Q: Which surface of the target does this antibody Fv cover?

A: It covers several strands and neighboring loops of a plastocyanin-like domain-containing protein from Rhodococcus. All structures and outcomes here are computed rather than measured, with each effect judged by comparing how a model rates the predicted interfaces.

Q: The target sequence is MTNTEPWAVSIDGGKFRFTNATDERAVMVTLQGVGSDYQDAVPAPVNPGESFAVKITGGAGVRINWTTLPTRHHTWVYTR

The starting design is VH: QVQLQESGAEVMKPGASVKISCKATGYTDDDAIDEWVKQRPGHGLEWIGEIYPITGSTYYNEKFKGKATFTADTSSNTAYMQLSSLTSEDSAVYYCARGDDLDIYWGQGTTLTVSS VL: DIELTQSPATLSVTPGDSVSLSCRASQSVEEYLHWYQQKSHESPRLLIKYASELESGIPSRFSGSGSGTDFTLSINSVETEDFGMYFCQQNAYPPKTFGGGTKLEIK

A model of the two together, with the target as the first chain:
Amino acid sequence: MTNTEPWAVSIDGGKFRFTNATDERAVMVTLQGVGSDYQDAVPAPVNPGESFAVKITGGAGVRINWTTLPTRHHTWVYTR
Amino acid sequence: QVQLQESGAEVMKPGASVKISCKATGYTDDDAIDEWVKQRPGHGLEWIGEIYPITGSTYYNEKFKGKATFTADTSSNTAYMQLSSLTSEDSAVYYCARGDDLDIYWGQGTTLTVSS
Amino acid sequence: DIELTQSPATLSVTPGDSVSLSCRASQSVEEYLHWYQQKSHESPRLLIKYASELESGIPSRFSGSGSGTDFTLSINSVETEDFGMYFCQQNAYPPKTFGGGTKLEIK
């Protein structure tokens, strides 16, 4: 059995890079720090296989929230 | 039928804090998202941000980060927005809205007046 | 932030007229645009979701079209209950933003 996480994580020049590992386009992609006031957002849709990079400030990780059509909401936690 | 009932109008002094409630009645989806919107004459409608009640996860419009704080009580189906360090710029009507797979519902609005 | 520009600011019509309201986004929001009606002293009422999907319970004289940056709300044969404010809202990415509104008023 493969436990497929919705985001693949890598390090990119002092930032964390998240790649959409699903087969659905993600919109309204927001990030909230786990145990911090950190907040960020991706200003464009993230298609399958595309990525974004963020500098996570503080906390134990980040929660990523996103929407797929028609209005399915998703959440996922990355722990540092 | 889903209805959102906001708490009543508030008159507050500068520097105070206020907590506005938004209670949902009727059937709602557990995955619904609660949103807050500010409306002032001359400034239109401004999205303050959102909260996912099940996870407590929030996203704030940068303009309101530090001003607004969202919480939710899933046992009472009530969302809350606290506004801190009130100024006259915070005088407005505040709406809550709840979106799910089926529809988007709006509260009746809460009028906040901040006066010295 | 994505800026939504609505035009005209005010539209004066007689009941029975057909009208079109414009919403233009500063960058593509694809189909992630909603239309709202707001009457005086009332909360917003959703009319059209995702650019063109008529909300349940909304009269069929309302329709929406467009994608990307240019969107239109059409009202065929305006009725007296249709007068009020109309706002577009983008939901493609945060912060969600609203247009400045079009006031539909009786001539």

Where do they meet?

A: Binder residues take H: or L: for heavy or light chain, target residues have no prefix, and numbering is sequential along each chain. CDR-H2 lies against T30, Q32, Q39, A41, R63 and N65, while CDR-H1 and CDR-H3 reach H73 and R72. The light chain covers R25, V27, M28, P43 to P45 and L69 to T71.

Q: What do H:D100T and L:A92L do in the first trial?

A: The pair is favored by the calculation and becomes the best design so far. In CDR-L3, leucine keeps alanine's backbone hydrogen bond to M28 and adds packing against V27 and P45. Position H:100 in CDR-H3 only grazes T71 either way. The added nonpolar contact may outweigh the loss of R25's bonds to L:E31 and L:Y32, though neither substitution is tested alone.

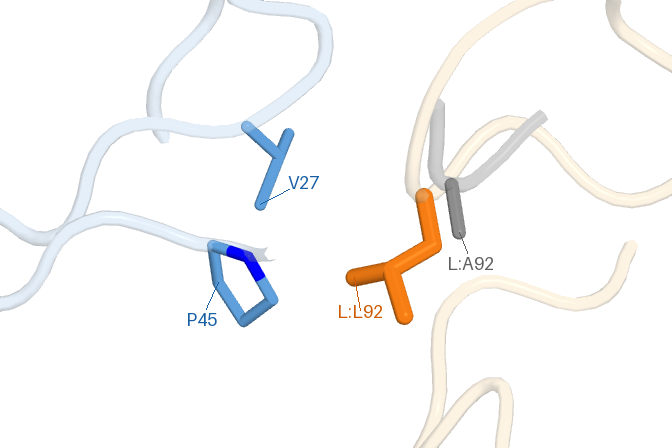
L:A92L beside V27 and P45, with the old side chain gray, the new one orange and target residues blue. Each close-up shows one of several predicted models, with close polar atoms joined by dashes; the discussion ignores those that don't recur across predictions.

Q: With those carried forward, what about H:Y59M and L:P94V?

A: They come out far behind in the prediction. H:Y59 in CDR-H2 normally rests on T30, Q39 and A41, and L:P94 in CDR-L3 on M28 and A41. The variant has no reliable placement, perhaps because two rings meeting at A41 disappear together.

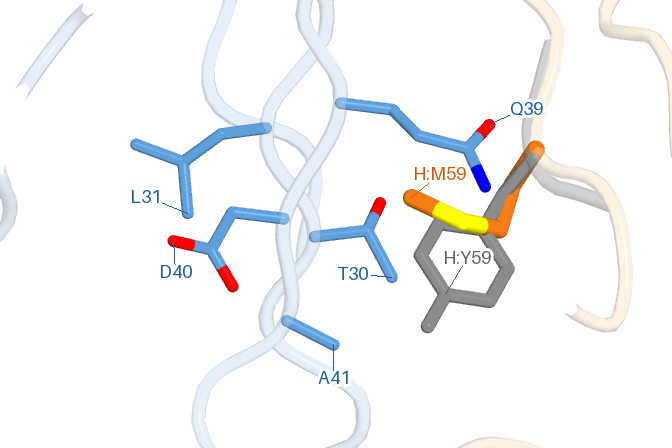
H:Y59M with T30, Q39 and A41.

Q: And H:D31S with H:Y59Q?

A: This trial is strongly disfavored by the calculation, and the model cannot settle on a binding arrangement. H:D31 in CDR-H1 only brushes H73, so I suspect the lost tyrosine, whose broad face glutamine cannot reproduce.

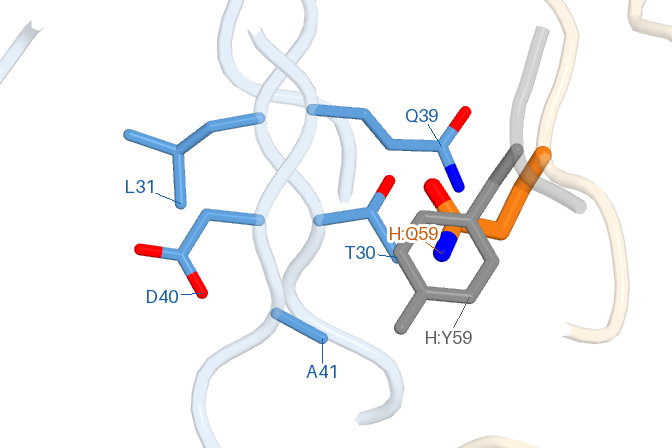
H:Y59Q near T30, Q39 and A41.

Q: How do H:T55D and L:P94Q fare?

A: They are inferior by the score, and the binder sits differently. H:T55 in CDR-H2 packs against R63, but the aspartate forms a salt bridge with R25 instead. The glutamine meets P70 rather than M28 and A41. These contacts belong to another pose, so they are not additions to the original interface.

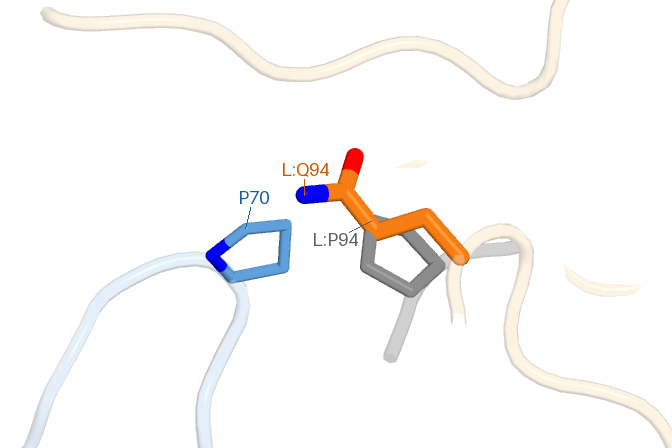
L:P94Q near P70, with the old binder laid onto the new pose.

Q: What follows from H:S57K and L:Y32V?

A: They are expected to reduce affinity sharply, and no dependable pose emerges. H:S57 in CDR-H2 hydrogen-bonds to N65, while L:Y32 in CDR-L1 lies on V27 and L69. A long, positive lysine may fit poorly near R63, and valine has much less reach than tyrosine.

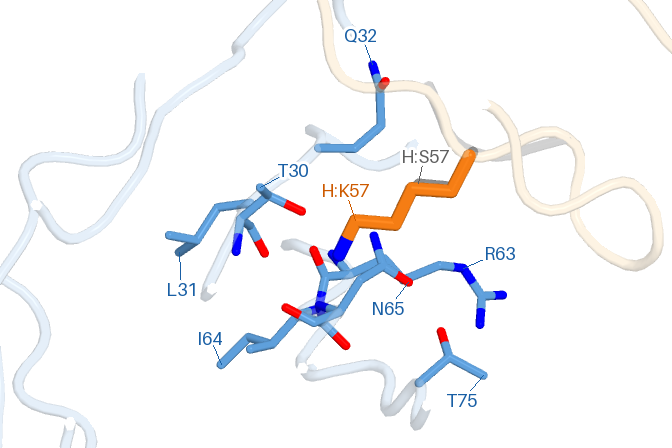
H:S57K near Q32, R63 and N65, with the variant laid onto the earlier design's pose.

Q: Suppose the substitutions are H:D31N and H:Y59N?

A: The prediction puts them far behind the best design so far, with the docking left uncertain. The first is a mild change at the margin near H73. The second leaves a short amide where a ring spans T30, Q39 and A41, and seems the likelier cause.

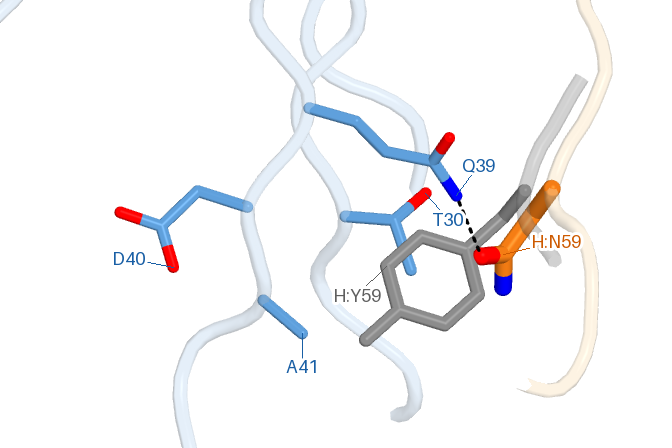
H:Y59N with T30, Q39, D40 and A41.

Q: What about L:Y93D and L:P94M, together in CDR-L3?

A: They are predicted to destabilize the complex. L:Y93 covers P43 and A44, whereas aspartate reaches only P43. Methionine keeps A41 but trades M28 for T30. M28 also loses its backbone bond to L:L92 and its packing with L:K96, and L:Y50 loses its bond to P70. Removing the rigid proline may let the loop shift.

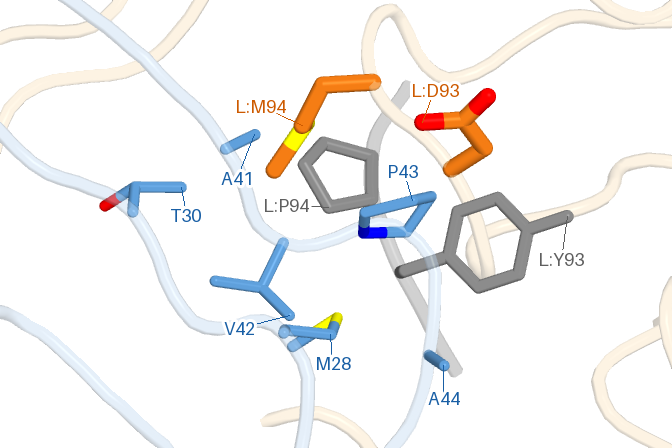
L:Y93D and L:P94M among M28, T30, A41, P43 and A44.

Q: How does the trial of L:E30D and L:Y50F turn out?

A: It is superior by the score, giving a new best design so far. The shorter acid in CDR-L1 preserves the salt bridge with R25. In CDR-L2, phenylalanine gives up tyrosine's hydrogen bond to the P70 backbone, but stays on L69 and P70 and adds T71. This patch seems content with a nonpolar ring, although either substitution could supply the gain.

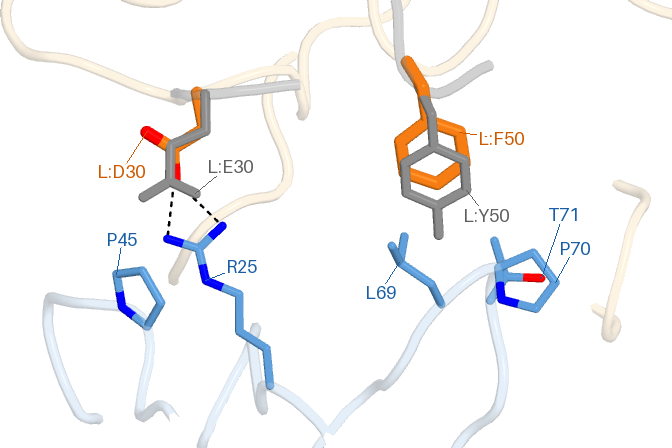
L:E30D and L:Y50F with R25, L69, P70 and T71.

Q: Building on that, what do H:I33V and L:Y93F do?

A: They come out ahead in the prediction and are carried forward. Valine in CDR-H1 still touches H73, and phenylalanine still covers P43 and A44, nonpolar side chains with no need for a hydroxyl. H:D101 loses its packing against R72. The contacts offer no clear explanation for the improvement.

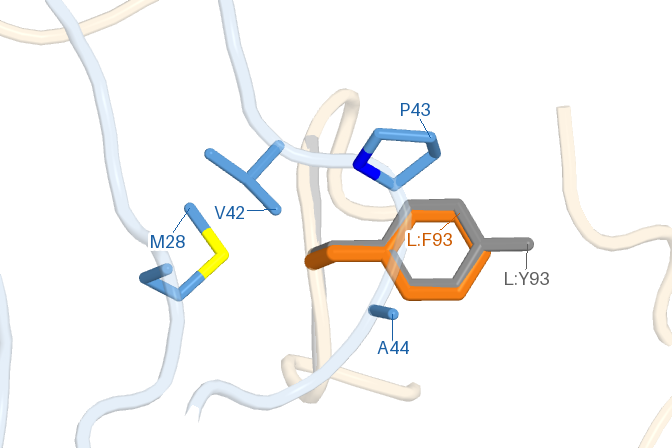
L:Y93F beside P43 and A44.

Q: What happens with H:Y59N and L:F93W?

A: The calculation heavily disfavors them and finds no convincing pose. Tryptophan might crowd P43 and A44. However, the asparagine, which replaces the ring on T30, Q39 and A41, also appears in an earlier large loss, so tryptophan's own effect is unknown.

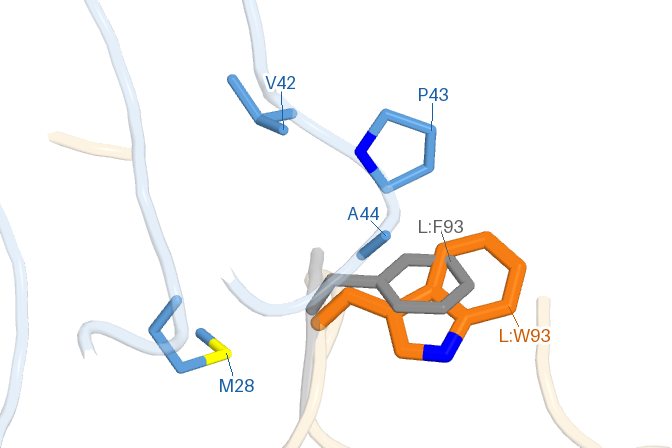
L:F93W near M28, P43 and A44.

Q: And H:D101N with L:F93L?

A: They are far inferior by the score. H:D101 in CDR-H3 only skims P70, T71 and R72, whereas asparagine gains a backbone hydrogen bond with T71 and packs against R72. Leucine still reaches P43 and A44. Elsewhere, Q32 loses its bond to H:S57 and its backbone bond with H:T58, and H:W47 leaves M28. Local gains apparently cannot offset those losses.

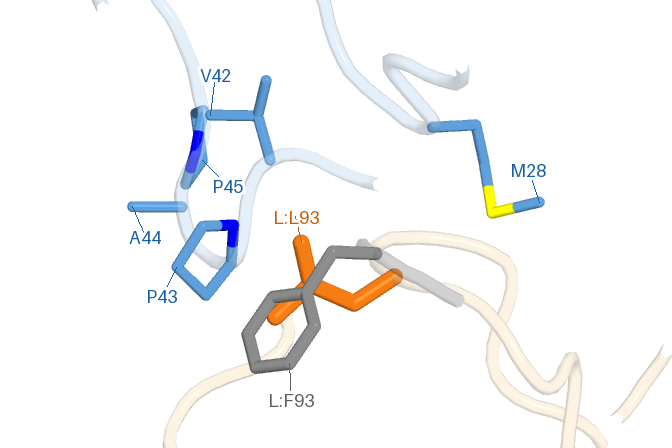
L:F93L with P43, A44 and P45.

Q: What is the result of H:Y52H and H:Y59R?

A: A large drop in affinity is expected, and the binder's position is unresolved. These CDR-H2 substitutions put a smaller ring where H:Y52 rests on N65, and a flexible, charged chain where H:Y59 covers T30, Q39 and A41. Both could weaken packing across the strands.

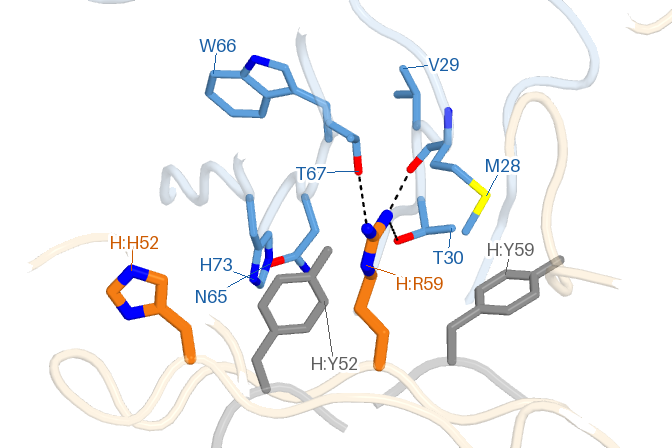
H:Y52H and H:Y59R near T30, N65 and H73.

Q: How about L:Y32K with L:F93L?

A: This pair falls far behind in the prediction, with no trustworthy pose. It removes the rings from V27 and L69 and from P43 and A44. Lysine also brings positive charge toward R25, which may be unwelcome, but the leucine could share responsibility.

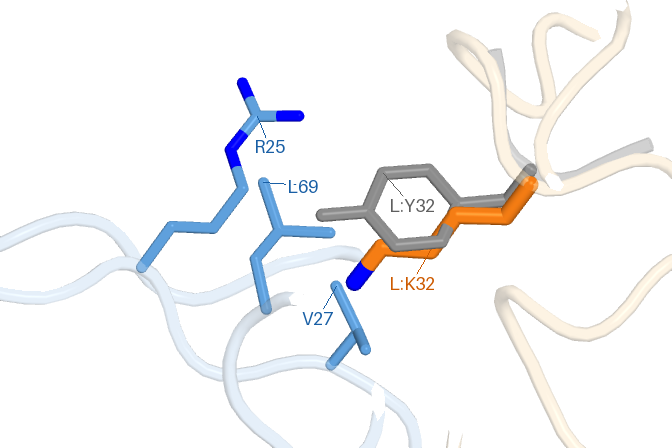
L:Y32K near R25, V27 and L69, with the variant laid onto the earlier design's pose.

Q: What do H:S57F and H:Y59I do?

A: They are predicted to destabilize the complex greatly, and the model cannot place the binder with any assurance. Phenylalanine cannot make the hydrogen bonds that serine now forms with Q32 and N65. Isoleucine is hydrophobic, but its branched shape may be a poor substitute for a flat ring on T30, Q39 and A41.

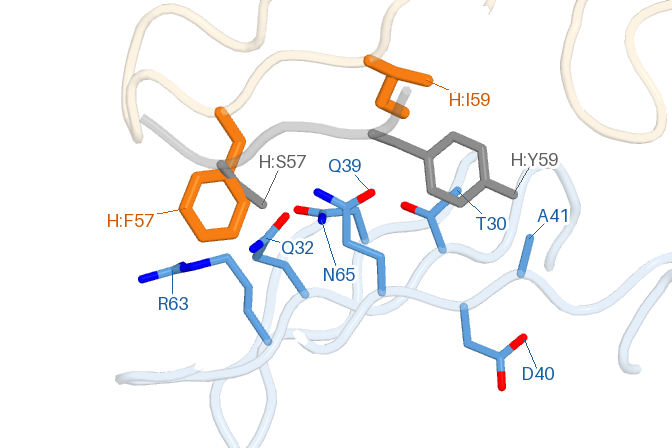
H:S57F and H:Y59I among T30, Q32, Q39, A41 and N65.

Q: And the trial of L:Y32F with L:F50M?

A: It is strongly disfavored by the calculation. L:F32 keeps V27 but exchanges L69 for R25, while L:M50 retains P70 and loses L69 and T71. L:N91 also leaves M28, and L:F93 leaves A44. A salt bridge from H:D101 to R72 and packing of L:K49 on P70 appear, yet evidently do not compensate. Both substituted positions let go of L69, which may be the main cost.

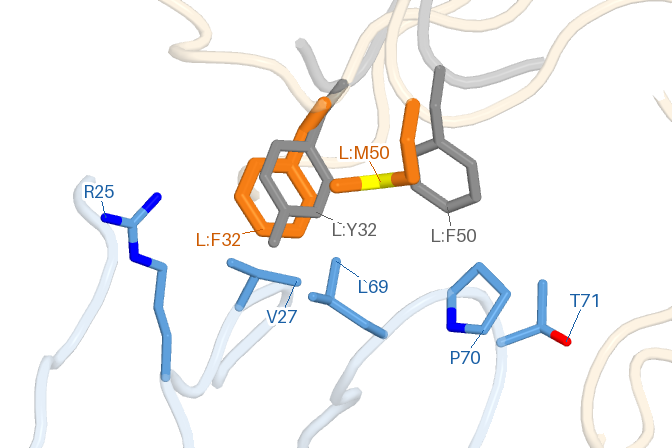
L:Y32F and L:F50M with R25, V27, L69, P70 and T71.

Q: What about H:T58Q and H:Y59H?

A: They come out behind in the prediction. In CDR-H2, glutamine keeps threonine's backbone hydrogen bond with Q32 but loses the additional bond to that residue. Histidine holds T30 and Q39 but misses A41. It is the only replacement tried for H:Y59 that yields a defined pose, hinting that a flat ring matters, though the partner substitutions differ.

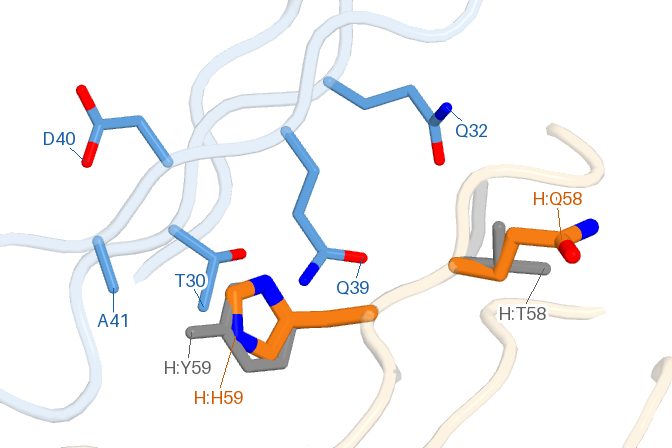
H:T58Q and H:Y59H beside T30, Q32, Q39 and A41.

Q: Which design is best overall?

A: The one carrying H:I33V, H:D100T, L:E30D, L:Y50F, L:A92L and L:Y93F. It is far superior to the start by the score, and its interface is confidently predicted, with H:T100 now making a backbone hydrogen bond with T71.

Its sequence is VH: QVQLQESGAEVMKPGASVKISCKATGYTDDDAVDEWVKQRPGHGLEWIGEIYPITGSTYYNEKFKGKATFTADTSSNTAYMQLSSLTSEDSAVYYCARGTDLDIYWGQGTTLTVSS VL: DIELTQSPATLSVTPGDSVSLSCRASQSVDEYLHWYQQKSHESPRLLIKFASELESGIPSRFSGSGSGTDFTLSINSVETEDFGMYFCQQNLFPPKTFGGGTKLEIK

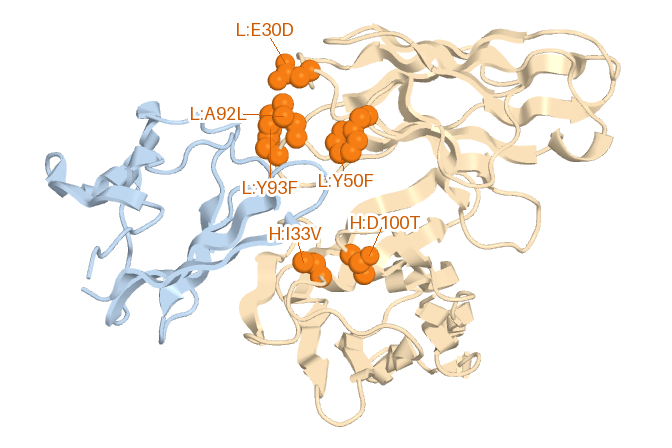
The whole final complex, with the target pale blue, the binder pale orange and side chains that differ from the start as orange spheres.

Q: What does this target want from a binder?

A: On the strands, the predictions favor tyrosine at H:59 across T30, Q39 and A41, with H:Y52 against N65. Small hydroxyl side chains at H:57 and H:58 supply hydrogen bonds to Q32 and N65.

On the loops, they favor mostly nonpolar coverage: leucine at L:92 on V27 and P45, phenylalanine at L:93 on P43 and A44, and proline at L:94 on M28 and A41. L:Y32 and L:F50 share L69, and an acid at L:30 pairs with R25.

Since every substitution comes with a partner, preferences at single positions remain inferences. Still, the predictions argue against replacing H:Y59, L:Y32 or L:P94, putting bulk at H:57, dropping the rings at L:50 or L:93, and accepting a new polar contact at the expense of the hold on M28, Q32 or L69.